# Swapping residues in a minibinder against a DUF11 domain-containing protein

The target is a DUF11 domain-containing protein from Kitasatospora.

Target sequence: MSLRSPVRPRSLLTGCAVLALGLAPLTAAPADAAASSDSHLRVVSLEPEPAPAGGETTVRAFVANEGPETTANPIKLTINFPRGSFAAEPFFPPFPTCFPGMGGHSVTCTFPAGLRPGRTATALIPAAVYENTPVGTVLTGGAVTVSSPDDPNPMNNGAPFSIVVS

Starting binder sequence: MKRKFTVEIPVGPDKKVKLTIEAELKDNGDVDAKITGKGKPEKVFANLEPKDQNILYVFYEDDDGKLRIVKVRQ

Predicted structure:
Amino acid sequence: MSLRSPVRPRSLLTGCAVLALGLAPLTAAPADAAASSDSHLRVVSLEPEPAPAGGETTVRAFVANEGPETTANPIKLTINFPRGSFAAEPFFPPFPTCFPGMGGHSVTCTFPAGLRPGRTATALIPAAVYENTPVGTVLTGGAVTVSSPDDPNPMNNGAPFSIVVS
Amino acid sequence: MKRKFTVEIPVGPDKKVKLTIEAELKDNGDVDAKITGKGKPEKVFANLEPKDQNILYVFYEDDDGKLRIVKVRQ
Repeated sequence: MSLRSPVRPRSLLTGCAVLALGLAPLTAAPADAAASSDSHLRVVSLEPEPAPAGGETTVRAFVANEGPETTANPIKLTINFPRGSFAAEPFFPPFPTCFPGMGGHSVTCTFPAGLRPGRTATALIPAAVYENTPVGTVLTGGAVTVSSPDDPNPMNNGAPFSIVVS
Repeated sequence: MKRKFTVEIPVGPDKKVKLTIEAELKDNGDVDAKITGKGKPEKVFANLEPKDQNILYVFYEDDDGKLRIVKVRQ
């Protein structure tokens, strides 16, 4: 290990080194509290109502904290829209909490740290359908995903959805 | 504004659970919900419709572990 050690001895490095050294313990401790929250996240997306070509529907997405701990970091929830559709406004929560990607192909909503076990957060984002889309088309490839340092590999980190053109 | 709902959810064959849910949608999108009821599922969550907070969504795992969603309007 770091016998390099040095560390102890007064000697050195003192107090010196290690300076750097005496720092080692401090640098380790703060990261654990923020990075190690054990918060299992689950995302749910409701299938949007059908929309006519040139019209709009609404994407509804929820993230739940299954616990056991309260989130220590923000949650990023991203809505990726099916081809043939794009994000419209207004967002809930509003910009800048929910922020559109280029071309409206996605929207990312950032929920603050502090989501307690058993609680949820919600995003509601309108989706517009291109005008020249035939009735009966099913726009596929949409998905809602969630990420957070508190849950780097969430079990249910994605929920697919499609939009039916009516 | 805090809303109160009473909901019956199916959790198995011929088995329903009655829940009382108090919920508030915050401006940042967080939903503060308290869910009580005898026999409530271990995994049960509530969300509110931002455009009409008389609408509640309840999602939960039933006795078989299957995710179910119930929409309730007051």

All structures and binding outcomes here are computed predictions, and none has been measured in an experiment.

## Step 1: N28Y

Does N28Y make the binder stick better to the target?

Result: No, predicted binding is far worse. This binder loop position rests against target P112 with either side chain. Elsewhere, binder L25 leaves target F92, and the backbone of binder A33 loses its hydrogen bond to target R119. The bulky ring may shift the fit in a way that new contacts with target R119 and T122 cannot offset. The starting sequence remains the working design.

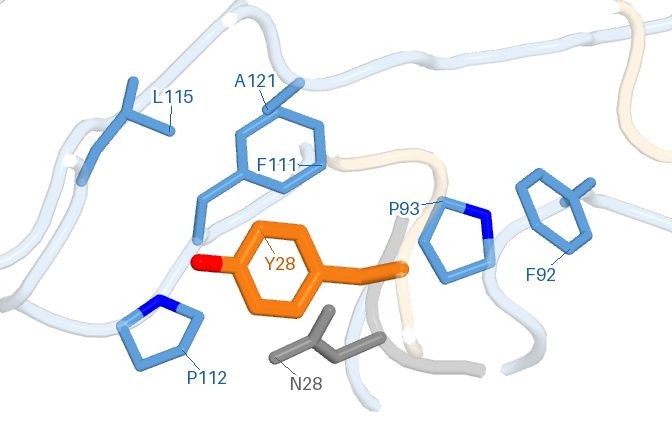
Binder swap N28Y, with the old side chain gray, the new one orange, and target residues including F92, P93 and P112 blue. Dashes in these pictures mark polar contacts in a single prediction; the text counts only contacts that most of the models share.

## Step 2: V31S and D32E

Is binding lower or higher after V31S and D32E?

Result: Lower, by prediction, so both are dropped. Binder S31 keeps the backbone pairing with target T120, but binder E32 merely touches target R119, where the aspartate forms salt bridges with target R116 and R119. Backbone hydrogen bonds from binder A33 and A46 also disappear. These losses plausibly matter, though neither swap is tested alone.

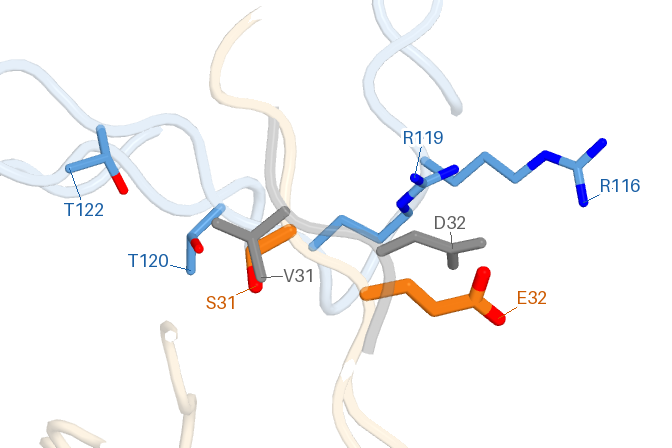
Binder swaps V31S and D32E beside target R116, R119, T120 and T122.

## Step 3: G29E and F59H

Compared with the working design, does the G29E and F59H version have improved binding?

Result: No, predicted binding declines sharply, and the pair is discarded. Beforehand, binder G29 pairs its backbone with target T122, and binder F59 covers target V44, F62, A64 and T120. The variant cannot be placed reliably on the target, so its contacts offer no explanation.

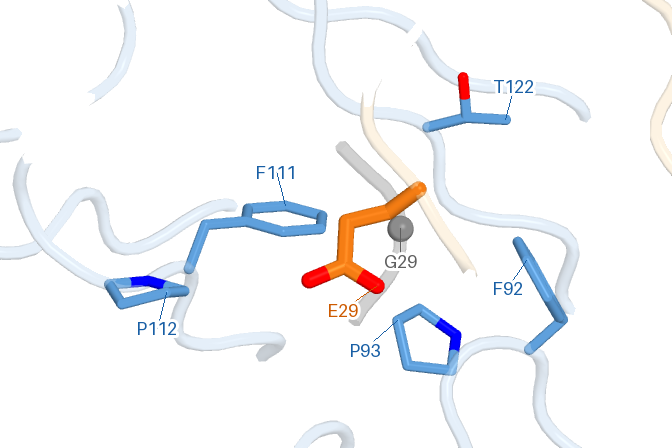
Binder swap G29E near target F92, F111, P112 and T122.

## Step 4: N47L and I69L

Are N47L and I69L together harmful or helpful?

Result: Very harmful, the prediction suggests, so neither is kept. Binder L47 still lies against target F62, but cannot make the asparagine's hydrogen bonds to target T120 and T122. Binder position 69 touches target L46 either way. The missing hydrogen bonds are a likely cause, although binder D32 also loses its salt bridge to target R116.

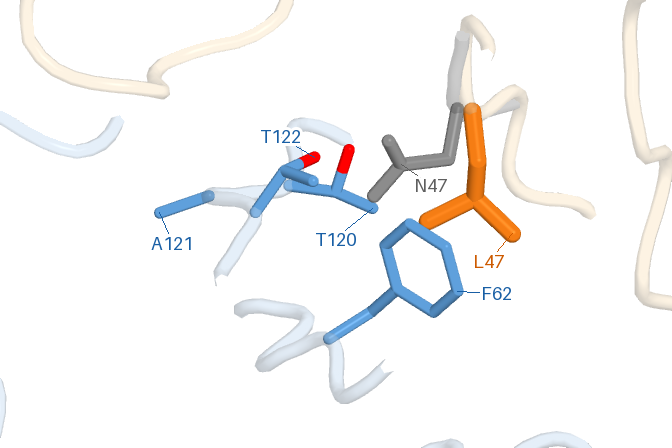
Binder swap N47L with target F62, T120, A121 and T122.

## Step 5: A33G and E49L

How does A33G with E49L rate: helps, hurts, or neutral?

Result: It hurts predicted binding badly and is set aside. In the working design, the backbone of binder A33 hydrogen-bonds to target R119, and binder E49 pairs with target R60. No dependable bound arrangement emerges for the variant. Glycine may loosen the strand while leucine removes a charge attraction, but the effects cannot be separated.

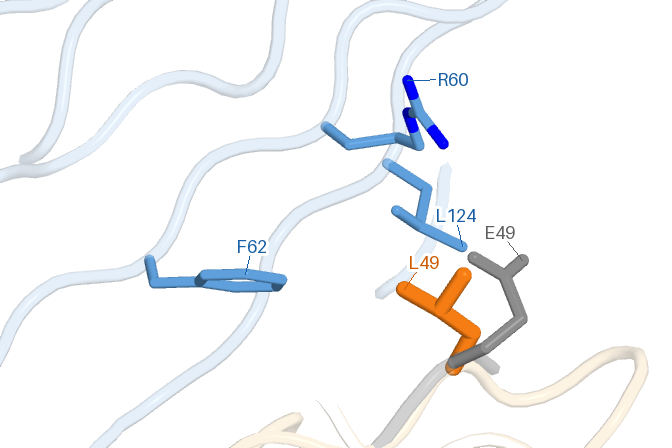
Binder swap E49L near target R60, F62 and L124.

## Step 6: D30F

Does D30F give the binder a better grip on the target?

Result: Yes, it improves predicted binding. Binder D30, on the third strand, only grazes the target, whereas F30 settles against target F111, P112, G114, L115 and A121. This largely nonpolar patch probably suits an aromatic ring better than a carboxylate, which is costly to take out of water. D30F enters the working design.

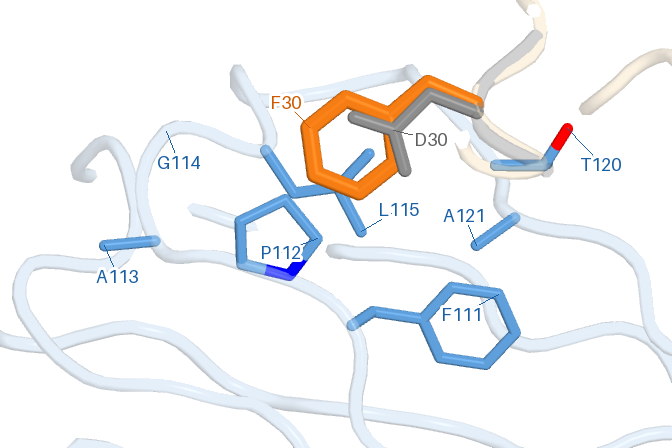
Binder swap D30F among target F111, P112, G114, L115 and A121.

## Step 7: V31T and F45Y

After V31T and F45Y, is binding lower or higher?

Result: Higher, as modelled. Binder T31 preserves the backbone pairing with target T120. Binder Y45 keeps the ring's contacts with target A64, E66, G118 and T120 and adds a hydrogen bond to E66. That bond may explain the gain, though the swaps are tested together. Both join the working design.

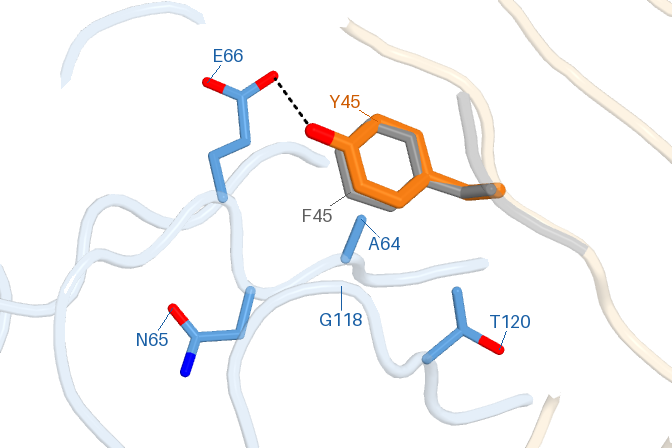
Binder swap F45Y beside target A64, E66, G118 and T120.

## Step 8: I9V and N47T

Does the I9V and N47T version improve on the working design?

Result: No, predicted binding is on a par, and neither is adopted. Binder position 9 has no lasting target contact in either form. Binder T47 gives up hydrogen bonds to target T120 and A121, but retains the one to target T122 and still touches target F62, which may be enough.

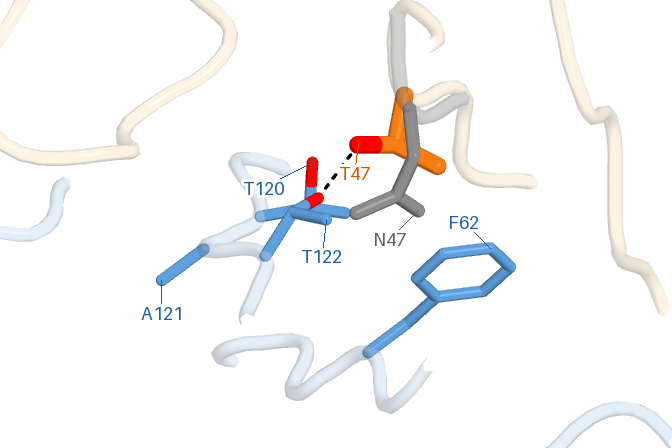
Binder swap N47T with target F62, T120, A121 and T122.

## Step 9: F59Y

Is F59Y harmful or helpful?

Result: Neither, by prediction. Both rings at binder position 59 sit on target V44, F62 and A64, and the added hydroxyl finds no hydrogen-bond partner on the target. The working design keeps F59.

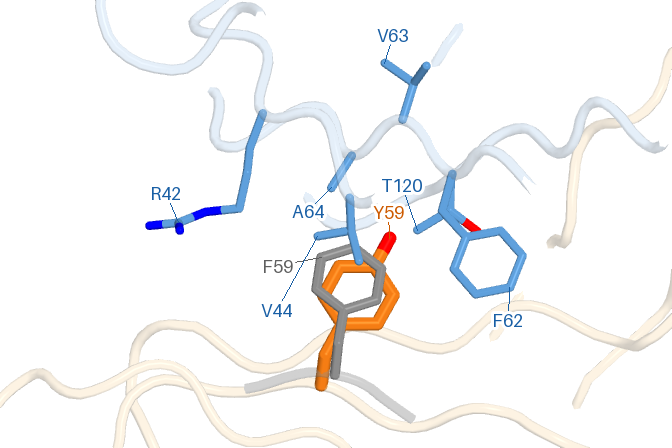
Binder swap F59Y near target V44, F62 and A64.

## Step 10: Y45W and I69M

Does Y45W with I69M help, hurt, or make no difference?

Result: It hurts predicted binding, so both are dropped. Binder W45 reaches target R42 but forfeits the hydrogen bond to target E66, while binder M69 maintains contact with target L46. Binder N47 also loses its hydrogen bonds to target A121 and T122, so the larger ring may be disturbing its own strand, though methionine could contribute.

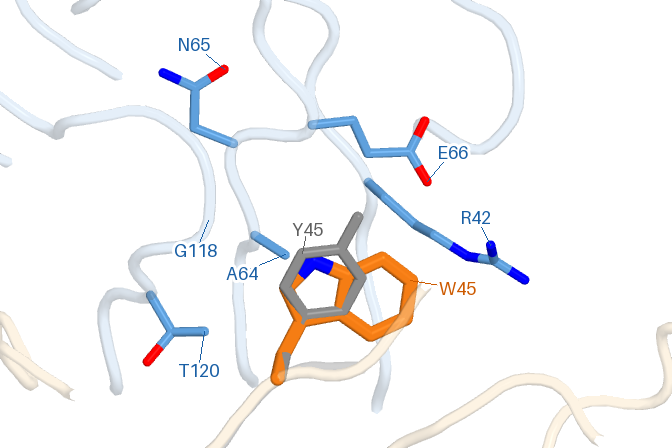
Binder swap Y45W beside target R42, A64, E66 and T120.

## Step 11: D27H

Does the binder stick better with D27H?

Result: No, predicted binding stays roughly where it was. Either side chain in this binder loop only brushes target F92 and P93, which probably leaves little to gain or lose. Binder D27 stays.

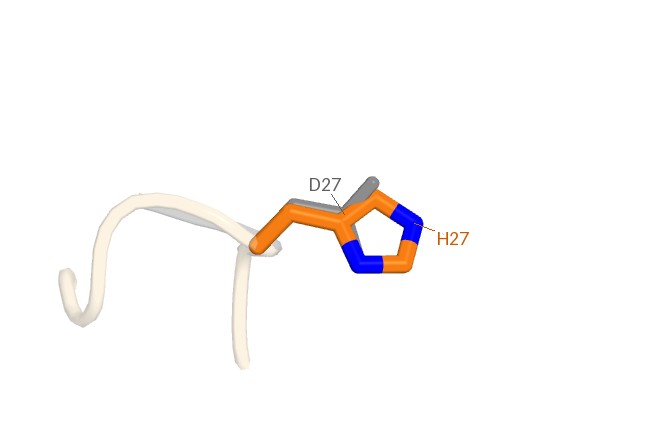
Binder swap D27H, with no target residue near enough to be drawn.

## Step 12: E61Q

Is binding lower or higher after E61Q?

Result: Neither; it is computed to be essentially the same. Binder E61 forms a salt bridge with target R42, which neutral glutamine hardly contacts. That charge pair therefore seems to contribute little. The swap is not carried forward.

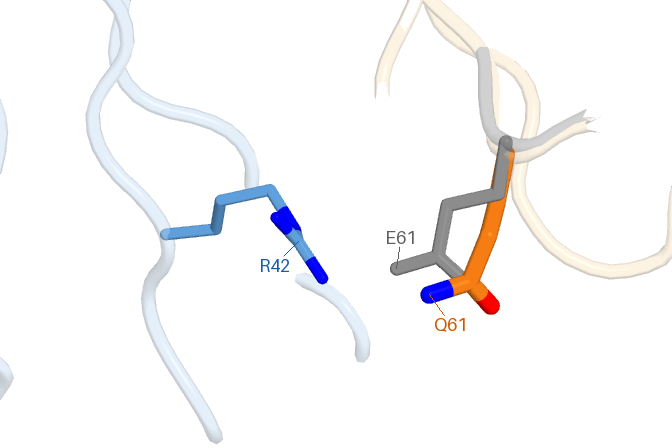
Binder swap E61Q next to target R42.

## Step 13: Y45K

Against the working design, does the Y45K version show improved binding?

Result: No, predicted binding declines, and the tyrosine stays. Binder K45 trades the ring's packing and hydrogen bond with target E66 for a salt bridge, while binder K43 loses its own bridge to that glutamate. The lysines may compete for the same partner, leaving little return for giving up the ring.

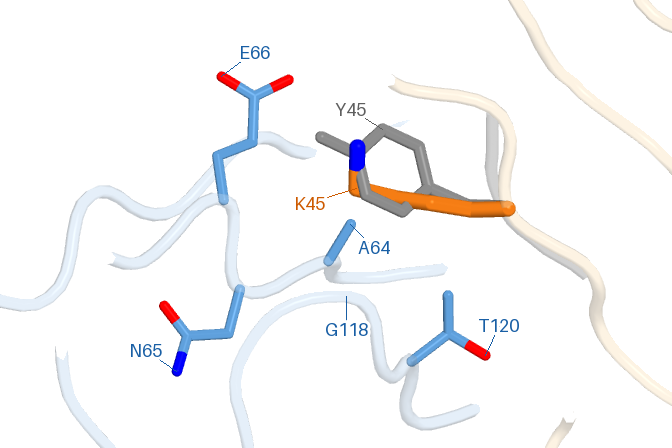
Binder swap Y45K with target A64, E66, G118 and T120.

## Step 14: F30L and Y57D

Is the combination of F30L and Y57D harmful or helpful?

Result: Strongly harmful in the model, so it is discarded. Binder L30 holds target F111, P112 and A121 but no longer reaches target L115. Binder D57 gains a salt bridge to target R60 and loses the tyrosine's contact with target L46. Reduced nonpolar coverage at either site could be responsible.

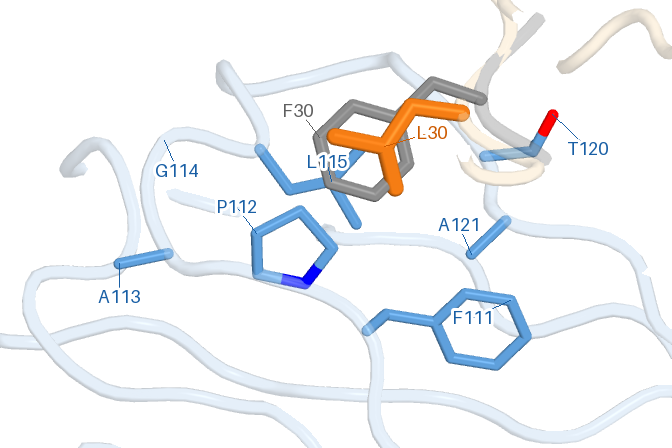
Binder swap F30L among target F111, P112, L115 and A121.

## Step 15: T31V and F59W

How does T31V with F59W rate: helps, hurts, or neutral?

Result: Neutral for predicted binding, leaving the working design unchanged. Binder V31 keeps the backbone pairing with target T120. Binder W59 extends the ring's contacts to target R42 and V63, while binder Y45 stops packing against target E66. Both swaps may be tolerated, or their effects may cancel.

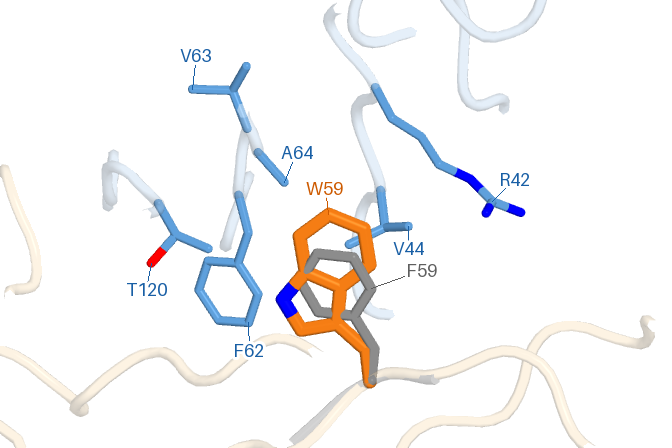
Binder swap F59W near target R42, V44, F62, V63 and A64.

## Step 16: N28F

Does N28F make the binder hold the target more tightly?

Result: No, expected binding is about the same, and binder N28 stays. Phenylalanine keeps the contact with target P112, and binder L25 leaves target F92, just as with N28Y. That loss alone therefore cannot explain step 1. Tyrosine's hydroxyl or the swaps adopted since could account for the difference.

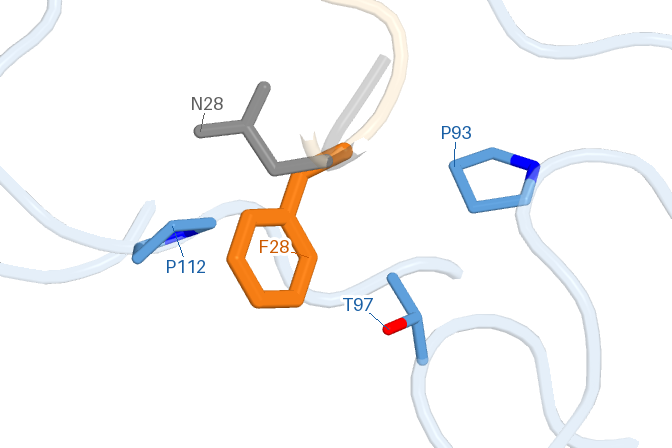
Binder swap N28F beside target P93, T97 and P112.

## Step 17: K43P and N47Y

Is binding lower or higher with K43P and N47Y?

Result: Lower, as predicted, so neither is kept. Binder P43 lacks the lysine's salt bridge to target E66, and proline generally fits strands poorly. Binder Y47 touches target F62 and T120 without the asparagine's hydrogen bonds, and binder F59 slips off target F62 and A64, perhaps through crowding. Either swap could contribute.

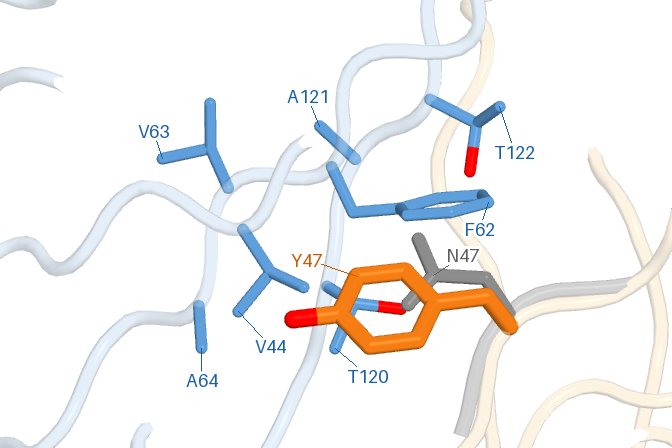
Binder swap N47Y with target F62, A64, T120 and T122.

## The final design

The best design overall comes from step 7. It carries D30F, V31T and F45Y and is predicted to bind far better than the start, with a confidently modelled interface.

Final binder sequence: MKRKFTVEIPVGPDKKVKLTIEAELKDNGFTDAKITGKGKPEKVYANLEPKDQNILYVFYEDDDGKLRIVKVRQ

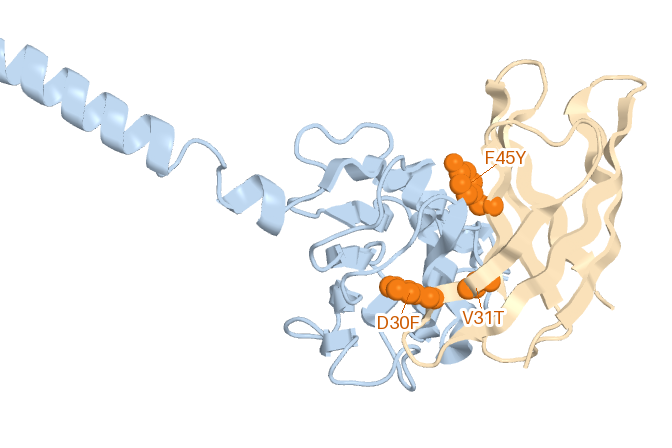
The whole final complex, with the target pale blue, the binder pale orange, and side chains that differ from the start as orange spheres.

## What does this target want from a binder?

The predictions favor a binder strand that pairs its backbone, at G29 and position 31, with target T122 and T120. The clearest side-chain preference is phenylalanine over aspartate at binder position 30, facing target F111, P112, L115 and A121. At binder position 45 they favor tyrosine, which combines packing with a hydrogen bond to target E66. Binder position 47 appears to suit a small polar residue, asparagine or threonine, that hydrogen-bonds to target T122.

The favored design also lays aromatic Y57 and F59 over target V44, L46, F62 and A64, with tyrosine tolerated at binder position 59. Acidic binder D32 meets target R116 and R119, and binder E49 meets target R60, although neither is changed alone. The charges at binder positions 27 and 61 seem dispensable.

The predictions argue against lysine at binder position 45 and, at least in the starting design, tyrosine at 28. With less certainty, because the swaps come in pairs, they also disfavor tryptophan at 45, leucine or tyrosine at 47, shrinking the rings at 30 and 57, and replacing binder G29, D32 or E49.